Side-chain recognition in a minibinder against a Porphyromonas regulator

The target was a bacterial sensory transduction regulator from Porphyromonas, possibly a single domain of the full protein.

Target sequence: MSFFDKFKKQGSAAFAPSMVLPAVMEALTEAGFSPVRESATLVKYAEGSVLSYFCYREDEPDFLMAQANFERGAFGTEEELLLLRACAKTNCLQKAGKAYIDEQGDLSFTVENFLPWGTPIGLLTLYMRKALASTIAFFHETLQGLAEEAKVG

Starting binder, 66 residues: EILFTFENEDYYIEVLPYRPPLQPDKDDLYANAYDKEGKRYKGFYNIKTGKVTVIPLQTRDSLFEQ

Structure prediction before any mutation:
Amino acid sequence: MSFFDKFKKQGSAAFAPSMVLPAVMEALTEAGFSPVRESATLVKYAEGSVLSYFCYREDEPDFLMAQANFERGAFGTEEELLLLRACAKTNCLQKAGKAYIDEQGDLSFTVENFLPWGTPIGLLTLYMRKALASTIAFFHETLQGLAEEAKVG
Amino acid sequence: EILFTFENEDYYIEVLPYRPPLQPDKDDLYANAYDKEGKRYKGFYNIKTGKVTVIPLQTRDSLFEQ
């Protein structure tokens, strides 16, 4: 029995994997969003003009992810160096979010958390939503600044 | 490099030899998903079940059309 196995049964009294995405739905709805259960693993919601997803798989019950994905030119600049610098600044300066160019060449933003015992899924959802929105907004502003600096040359 | 392709009711799927991050030893691979009009979406193909999950890949145009 691994160290983690001992603590899984000490988790939230409501730790039923089938209830995670319903709790996500409830939290987003109460916060004023209009989430949609798009599939068994996806809850979609709009953060302004940005489509965002919470993703959860019952066969990986300890892990919750929020994400938004873009073509690399979606923010007006495709130059890899500028995108990578904006990602690096975002990853350095934003709490809990990741910004990266994935192996398909797409621009991805994620917030990922393990779900330890006792996790209030609703509250976590709202923090993850806020972190994702903040990460994307910071990346966008940072990229705009870097692109303006490149034009002066 | 494309490993293989198939179609379902909504999409033409190209399964790729790349695993998504943060899913070691899971059975997902990245995929391109194209709708009937040729628009590309981000896909995740599960090797064990054969199911694909499709998520929008947002473009500059889609950001302004909402």

The site lay mainly across the target's strands and adjoining loops. It included a largely nonpolar patch (L42, Y53, C55, M65), a polar, acidic patch (D102, E103, Q104, D106), and a region around V50, L51, N69 and F70 with exposed backbone groups. All structures and changes in binding described here came from computation, not laboratory measurement. Each candidate was made by mutating the running best binder and was compared with it.

1. The first candidate carried A31E and I55M, and predicted binding was unchanged. On the binder's third strand, E31 lost alanine's faint contact with target Q104. On the fifth strand, methionine stayed against target L42 but exchanged Y53 for Q67, apparently an even trade. The starting design remained the running best.

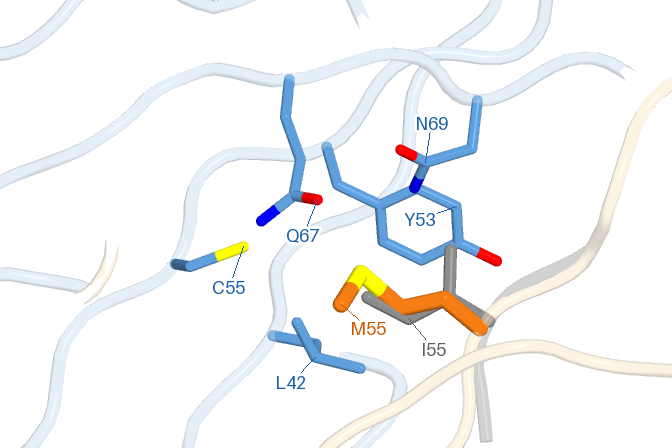
I55M beside target L42, Y53 and Q67, with the old side chain gray, the new one orange and target residues blue. Throughout, dashed lines are the polar contacts of just the one model drawn; some don't hold up in repeat predictions, and the text doesn't count them.

2. R60K with Q66E also left predicted affinity level, and neither was kept. In the binder's helix, lysine preserved arginine's contact with target A74 but not G76, while the terminal residue lost a glancing contact with target S49. These peripheral contacts seemed to contribute little.

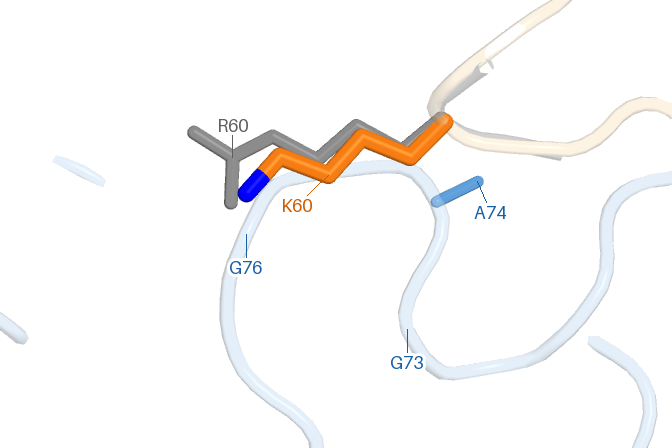
R60K near target A74 and G76.

3. F44I had a neutral predicted effect and was not retained. The phenylalanine, on the binder's fourth strand, had only grazed target Q67, so little was given up when the smaller isoleucine made no lasting contact.

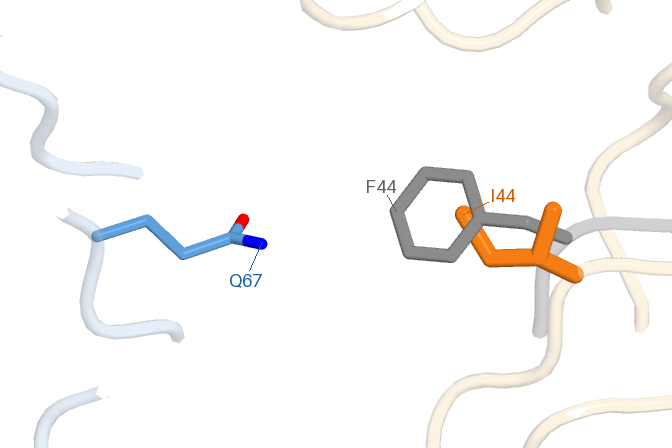
F44I near target Q67.

4. A31V and L57P together gave a predicted loss and were discarded. The complex could not be modelled with confidence. Binder loop residue L57 had rested against target N69, F70, E71 and D106, whereas A31 only brushed Q104. Proline shortens the side chain and constrains the backbone, making it the likelier cause, although it was not tested alone.

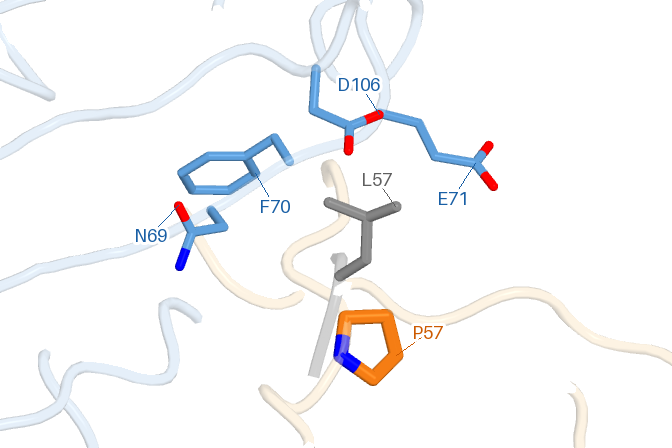
L57P, laid onto the earlier design's pose, with target N69, F70, E71 and D106.

5. With P24I and Q58N, predicted affinity rose. Both lay in binder loops. Isoleucine reached target L42 and C55, a nonpolar surface that proline had not engaged. Asparagine, one methylene shorter than glutamine, kept the hydrogen bonds to the backbone of target L51 and N69 and the main-chain pairing with N69 and E71, while adding contact with V50. Binder S62 and L63 also gained contacts with target V50 and H140, respectively. Either mutation could have supplied the gain, and the pair entered the running best.

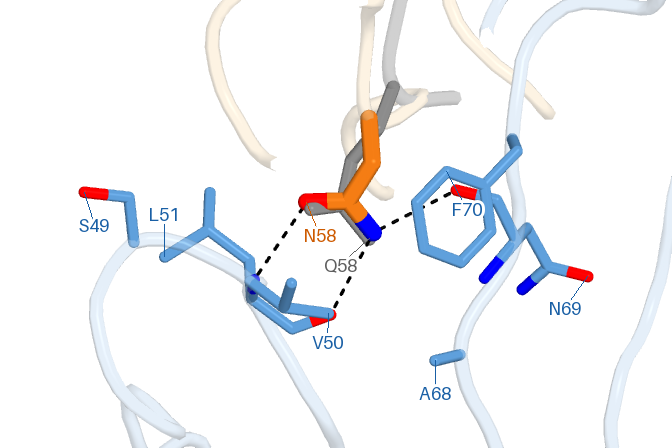
Q58N among target V50, L51, N69 and F70.

6. K42R reduced predicted binding and was dropped. From the binder's fourth strand, lysine had formed salt bridges to target D102 and D106, hydrogen-bonded to Q104 and lain against N69. Arginine kept the D106 bridge but merely touched Q104, and binder residues 30 to 32 lost their contacts with Q104. The charge was the same, so the broader guanidinium group probably fitted this polar cluster poorly.

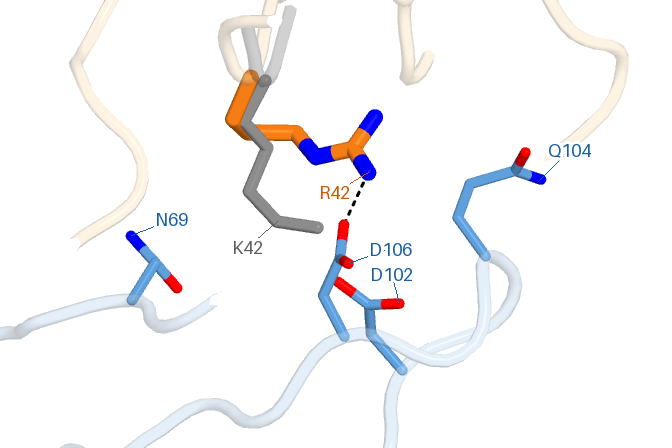
K42R with target N69, D102, Q104 and D106.

7. Y30H made no appreciable difference to predicted affinity and was not adopted. On the third strand, tyrosine had covered target D102, E103 and Q104. Histidine contacted only Q104 but added a hydrogen bond to it, which may have offset the smaller surface.

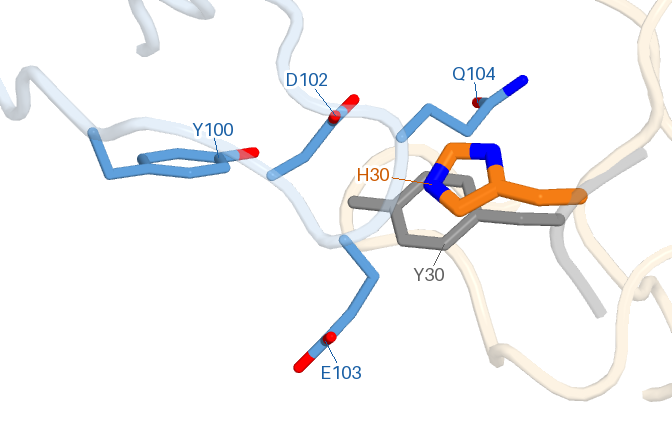
Y30H beside target D102, E103 and Q104.

8. The combination of N58Y and S62A produced a large predicted loss and was rejected. No reliable binding arrangement emerged. The mutations removed the binder amide that bonded to the backbone of target L51 and N69, and a helix serine lying against target V50. A bulky ring in place of that amide was a plausible cause, but the two effects were not separated.

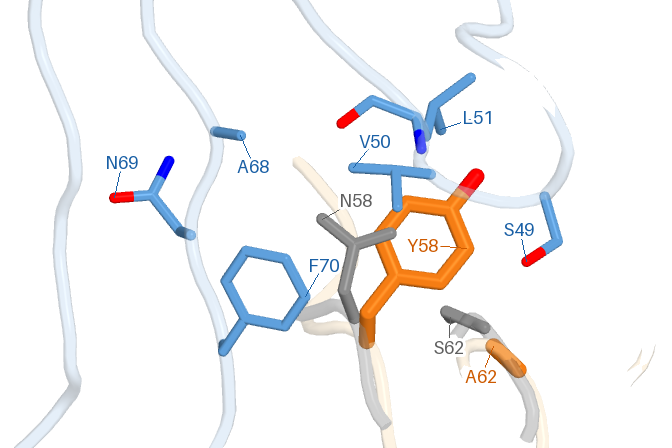
N58Y and S62A with target V50, L51, N69 and F70.

9. After A31I, predicted binding was unchanged, and alanine stayed. The backbone hydrogen bond from this strand position to target Q104 gave way to a faint contact, and binder Y30 drew away from target D102 and E103. These interactions appeared individually dispensable or easily compensated.

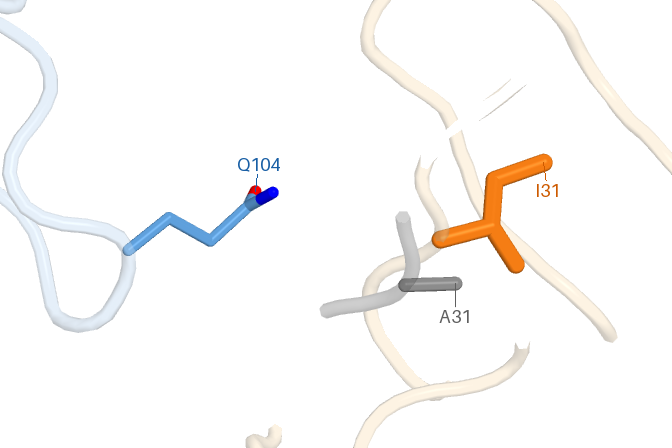
A31I near target Q104.

10. For K26A with R40E, the predicted effect was negative, and neither was carried forward. Binder loop position 26 only skimmed target R57 before and after. On the fourth strand, R40 had formed a salt bridge with target D106, whereas glutamate found no stable partner. Reversing a charge beside an acidic patch was the more likely explanation.

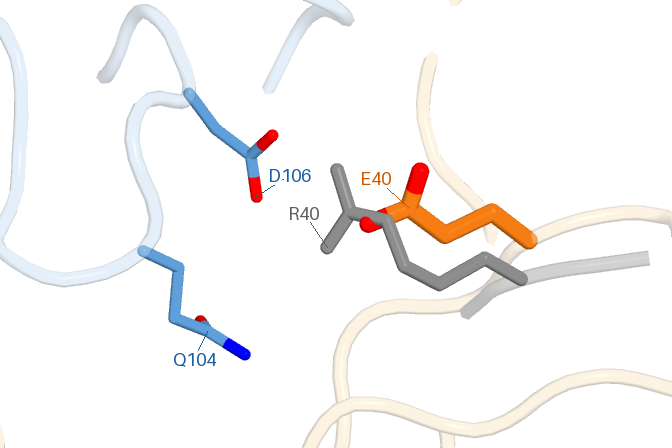
R40E near target Q104 and D106.

11. P21K brought a predicted gain and joined the running best. The loop proline had made marginal contact with target Y100, and lysine made no consistent contact, so the contacts did not explain the result. Greater freedom of the loop backbone was one possibility.

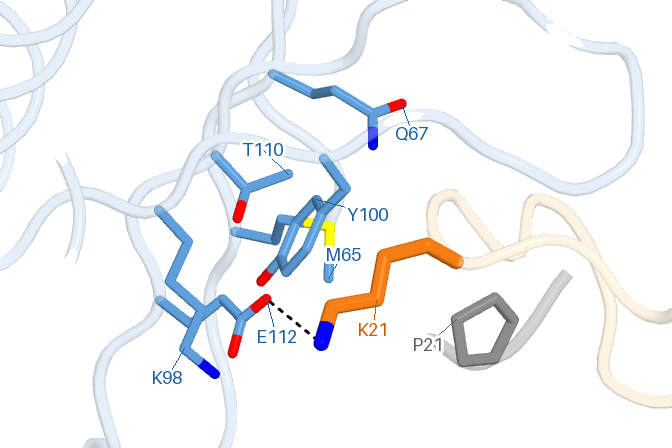
P21K, with the old binder laid onto the new pose, near target M65, K98, Y100 and E112.

12. Predicted affinity fell with N32Y and T59N, and both were set aside. On the third strand, tyrosine replaced asparagine's hydrogen bond to target Q104 with packing and a bond to that residue's backbone. Loop position 59 stayed against target E71. The altered bonding may have been less favorable, but the contacts offered no clear cause.

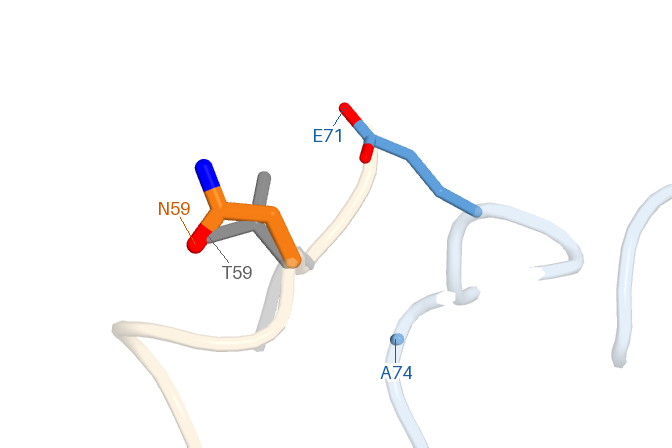
T59N beside target E71 and A74.

13. N58Y paired with L63F sharply reduced predicted binding, leaving the running best in place. Tyrosine kept the bonds to target L51 and E71 but lost both kinds of hydrogen bond to N69. In the helix, phenylalanine retained leucine's contacts with target F70, F75 and H140 and added V50, while binder T59 and S62 lost their contacts. Added aromatic surface apparently could not replace well-placed hydrogen bonds.

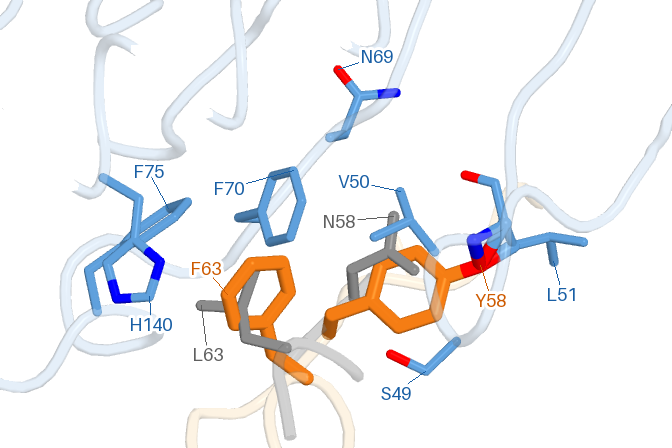
N58Y and L63F with target V50, L51, N69, F70, F75 and H140.

14. The candidate bearing K26G and K42H showed a predicted loss and was not kept. Loop position 26 had only marginal contacts either way. Histidine, shorter than lysine and mostly uncharged, hydrogen-bonded to target D106 but lost both salt bridges and the bond to Q104. Like K42R, this suggested that the cluster suited lysine's charge and reach.

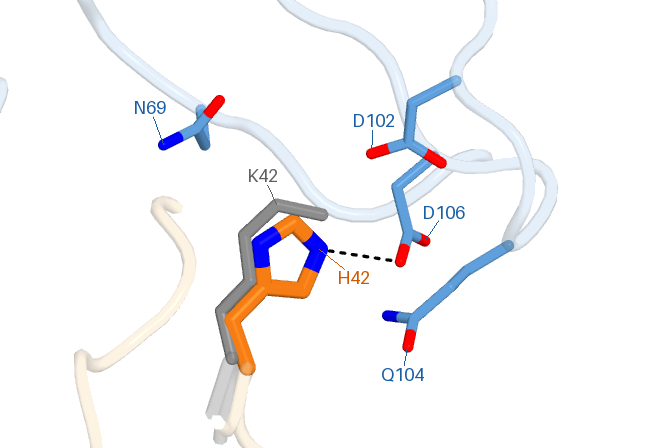
K42H with target N69, D102, Q104 and D106.

15. Q23Y lowered predicted affinity, so glutamine was retained. This binder loop residue had hydrogen-bonded to target R57. Tyrosine only brushed target R57, E60 and M65, probably a poor exchange for a directed polar bond.

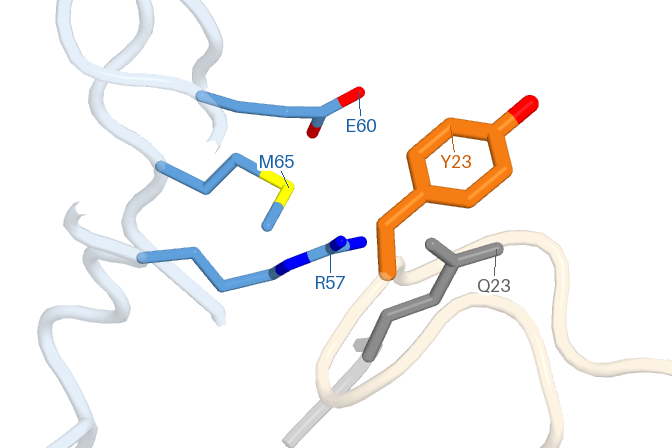
Q23Y near target R57, E60 and M65.

16. With L22M and Y30L, predicted binding was improved, and both entered the running best. The flexible loop methionine kept leucine's contacts with target M65 and Q67 and extended to L42 and C55. On the strand, L30 held target Q104 but released D102, and binder K42 added packing against target D106. Fuller coverage of the nonpolar patch was a reasonable explanation, though neither mutation was isolated.

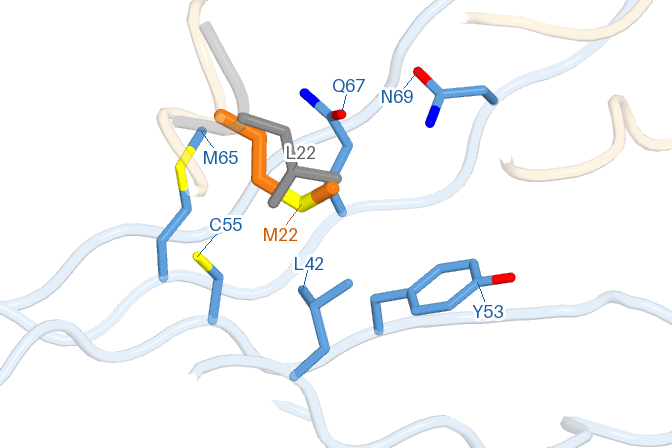
L22M among target L42, C55, M65 and Q67.

17. Y18I and N58S gave a large predicted loss and were discarded. Binder loop position 18 remained against target E103. Serine preserved the main-chain pairing and the bond to target L51, but lost the side-chain bond to the N69 backbone and the packing against V50 and L51. It was probably too short to span the site, and new contacts between binder S62 and target S49 did not compensate.

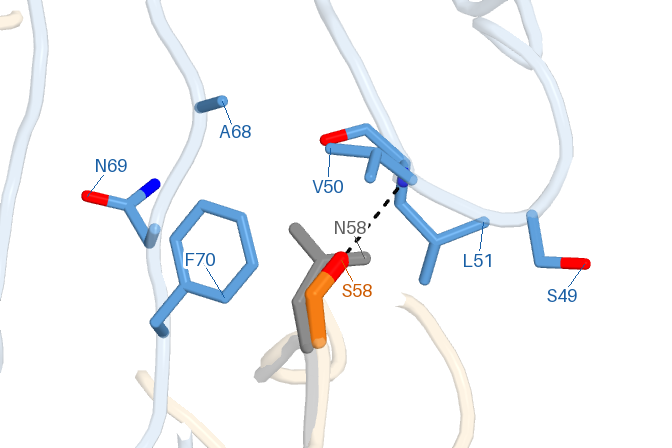
N58S among target V50, L51, N69 and F70.

The best design overall was candidate 16, which carried P21K, L22M, P24I, Y30L and Q58N. It had a confidently modelled interface and a large predicted gain over the start.

Final sequence: EILFTFENEDYYIEVLPYRPKMQIDKDDLLANAYDKEGKRYKGFYNIKTGKVTVIPLNTRDSLFEQ

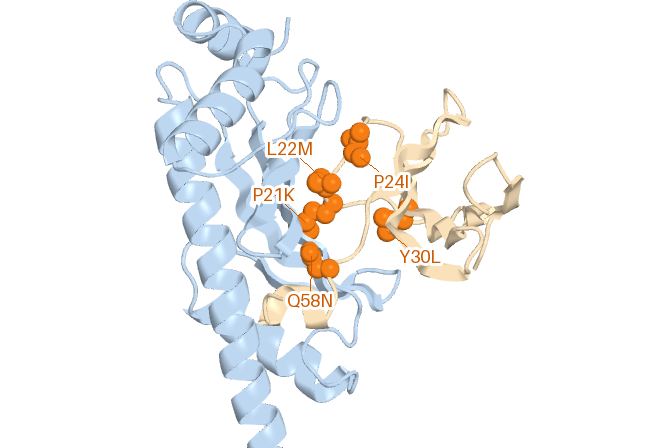
The final complex, with the target pale blue, the binder pale orange and side chains that differ from the start as orange spheres.

The predictions favored a small amide at binder position 58, bonding to the backbone of target L51 and N69, with L57 and L63 packed around target F70. Every candidate with tyrosine or serine at 58 suffered a large predicted loss, although each carried a second mutation. At the acidic patch, the predictions favored K42 bridging target D102 and D106, supported by R40 and by N32 at target Q104. Over target L42, C55 and M65, they favored nonpolar side chains such as M22 and I24, with Q23 supplying a polar partner for target R57. Lysine was preferred to proline at 21, for reasons that remained unclear.

Binder positions 30, 31, 44, 55, 60 and 66 tolerated at least some substitution. The predictions argued against arginine at 42 and tyrosine at 23 and, on the evidence of paired mutations, against a larger or smaller residue than an amide at 58, histidine at 42, an acid at 40 and proline at 57.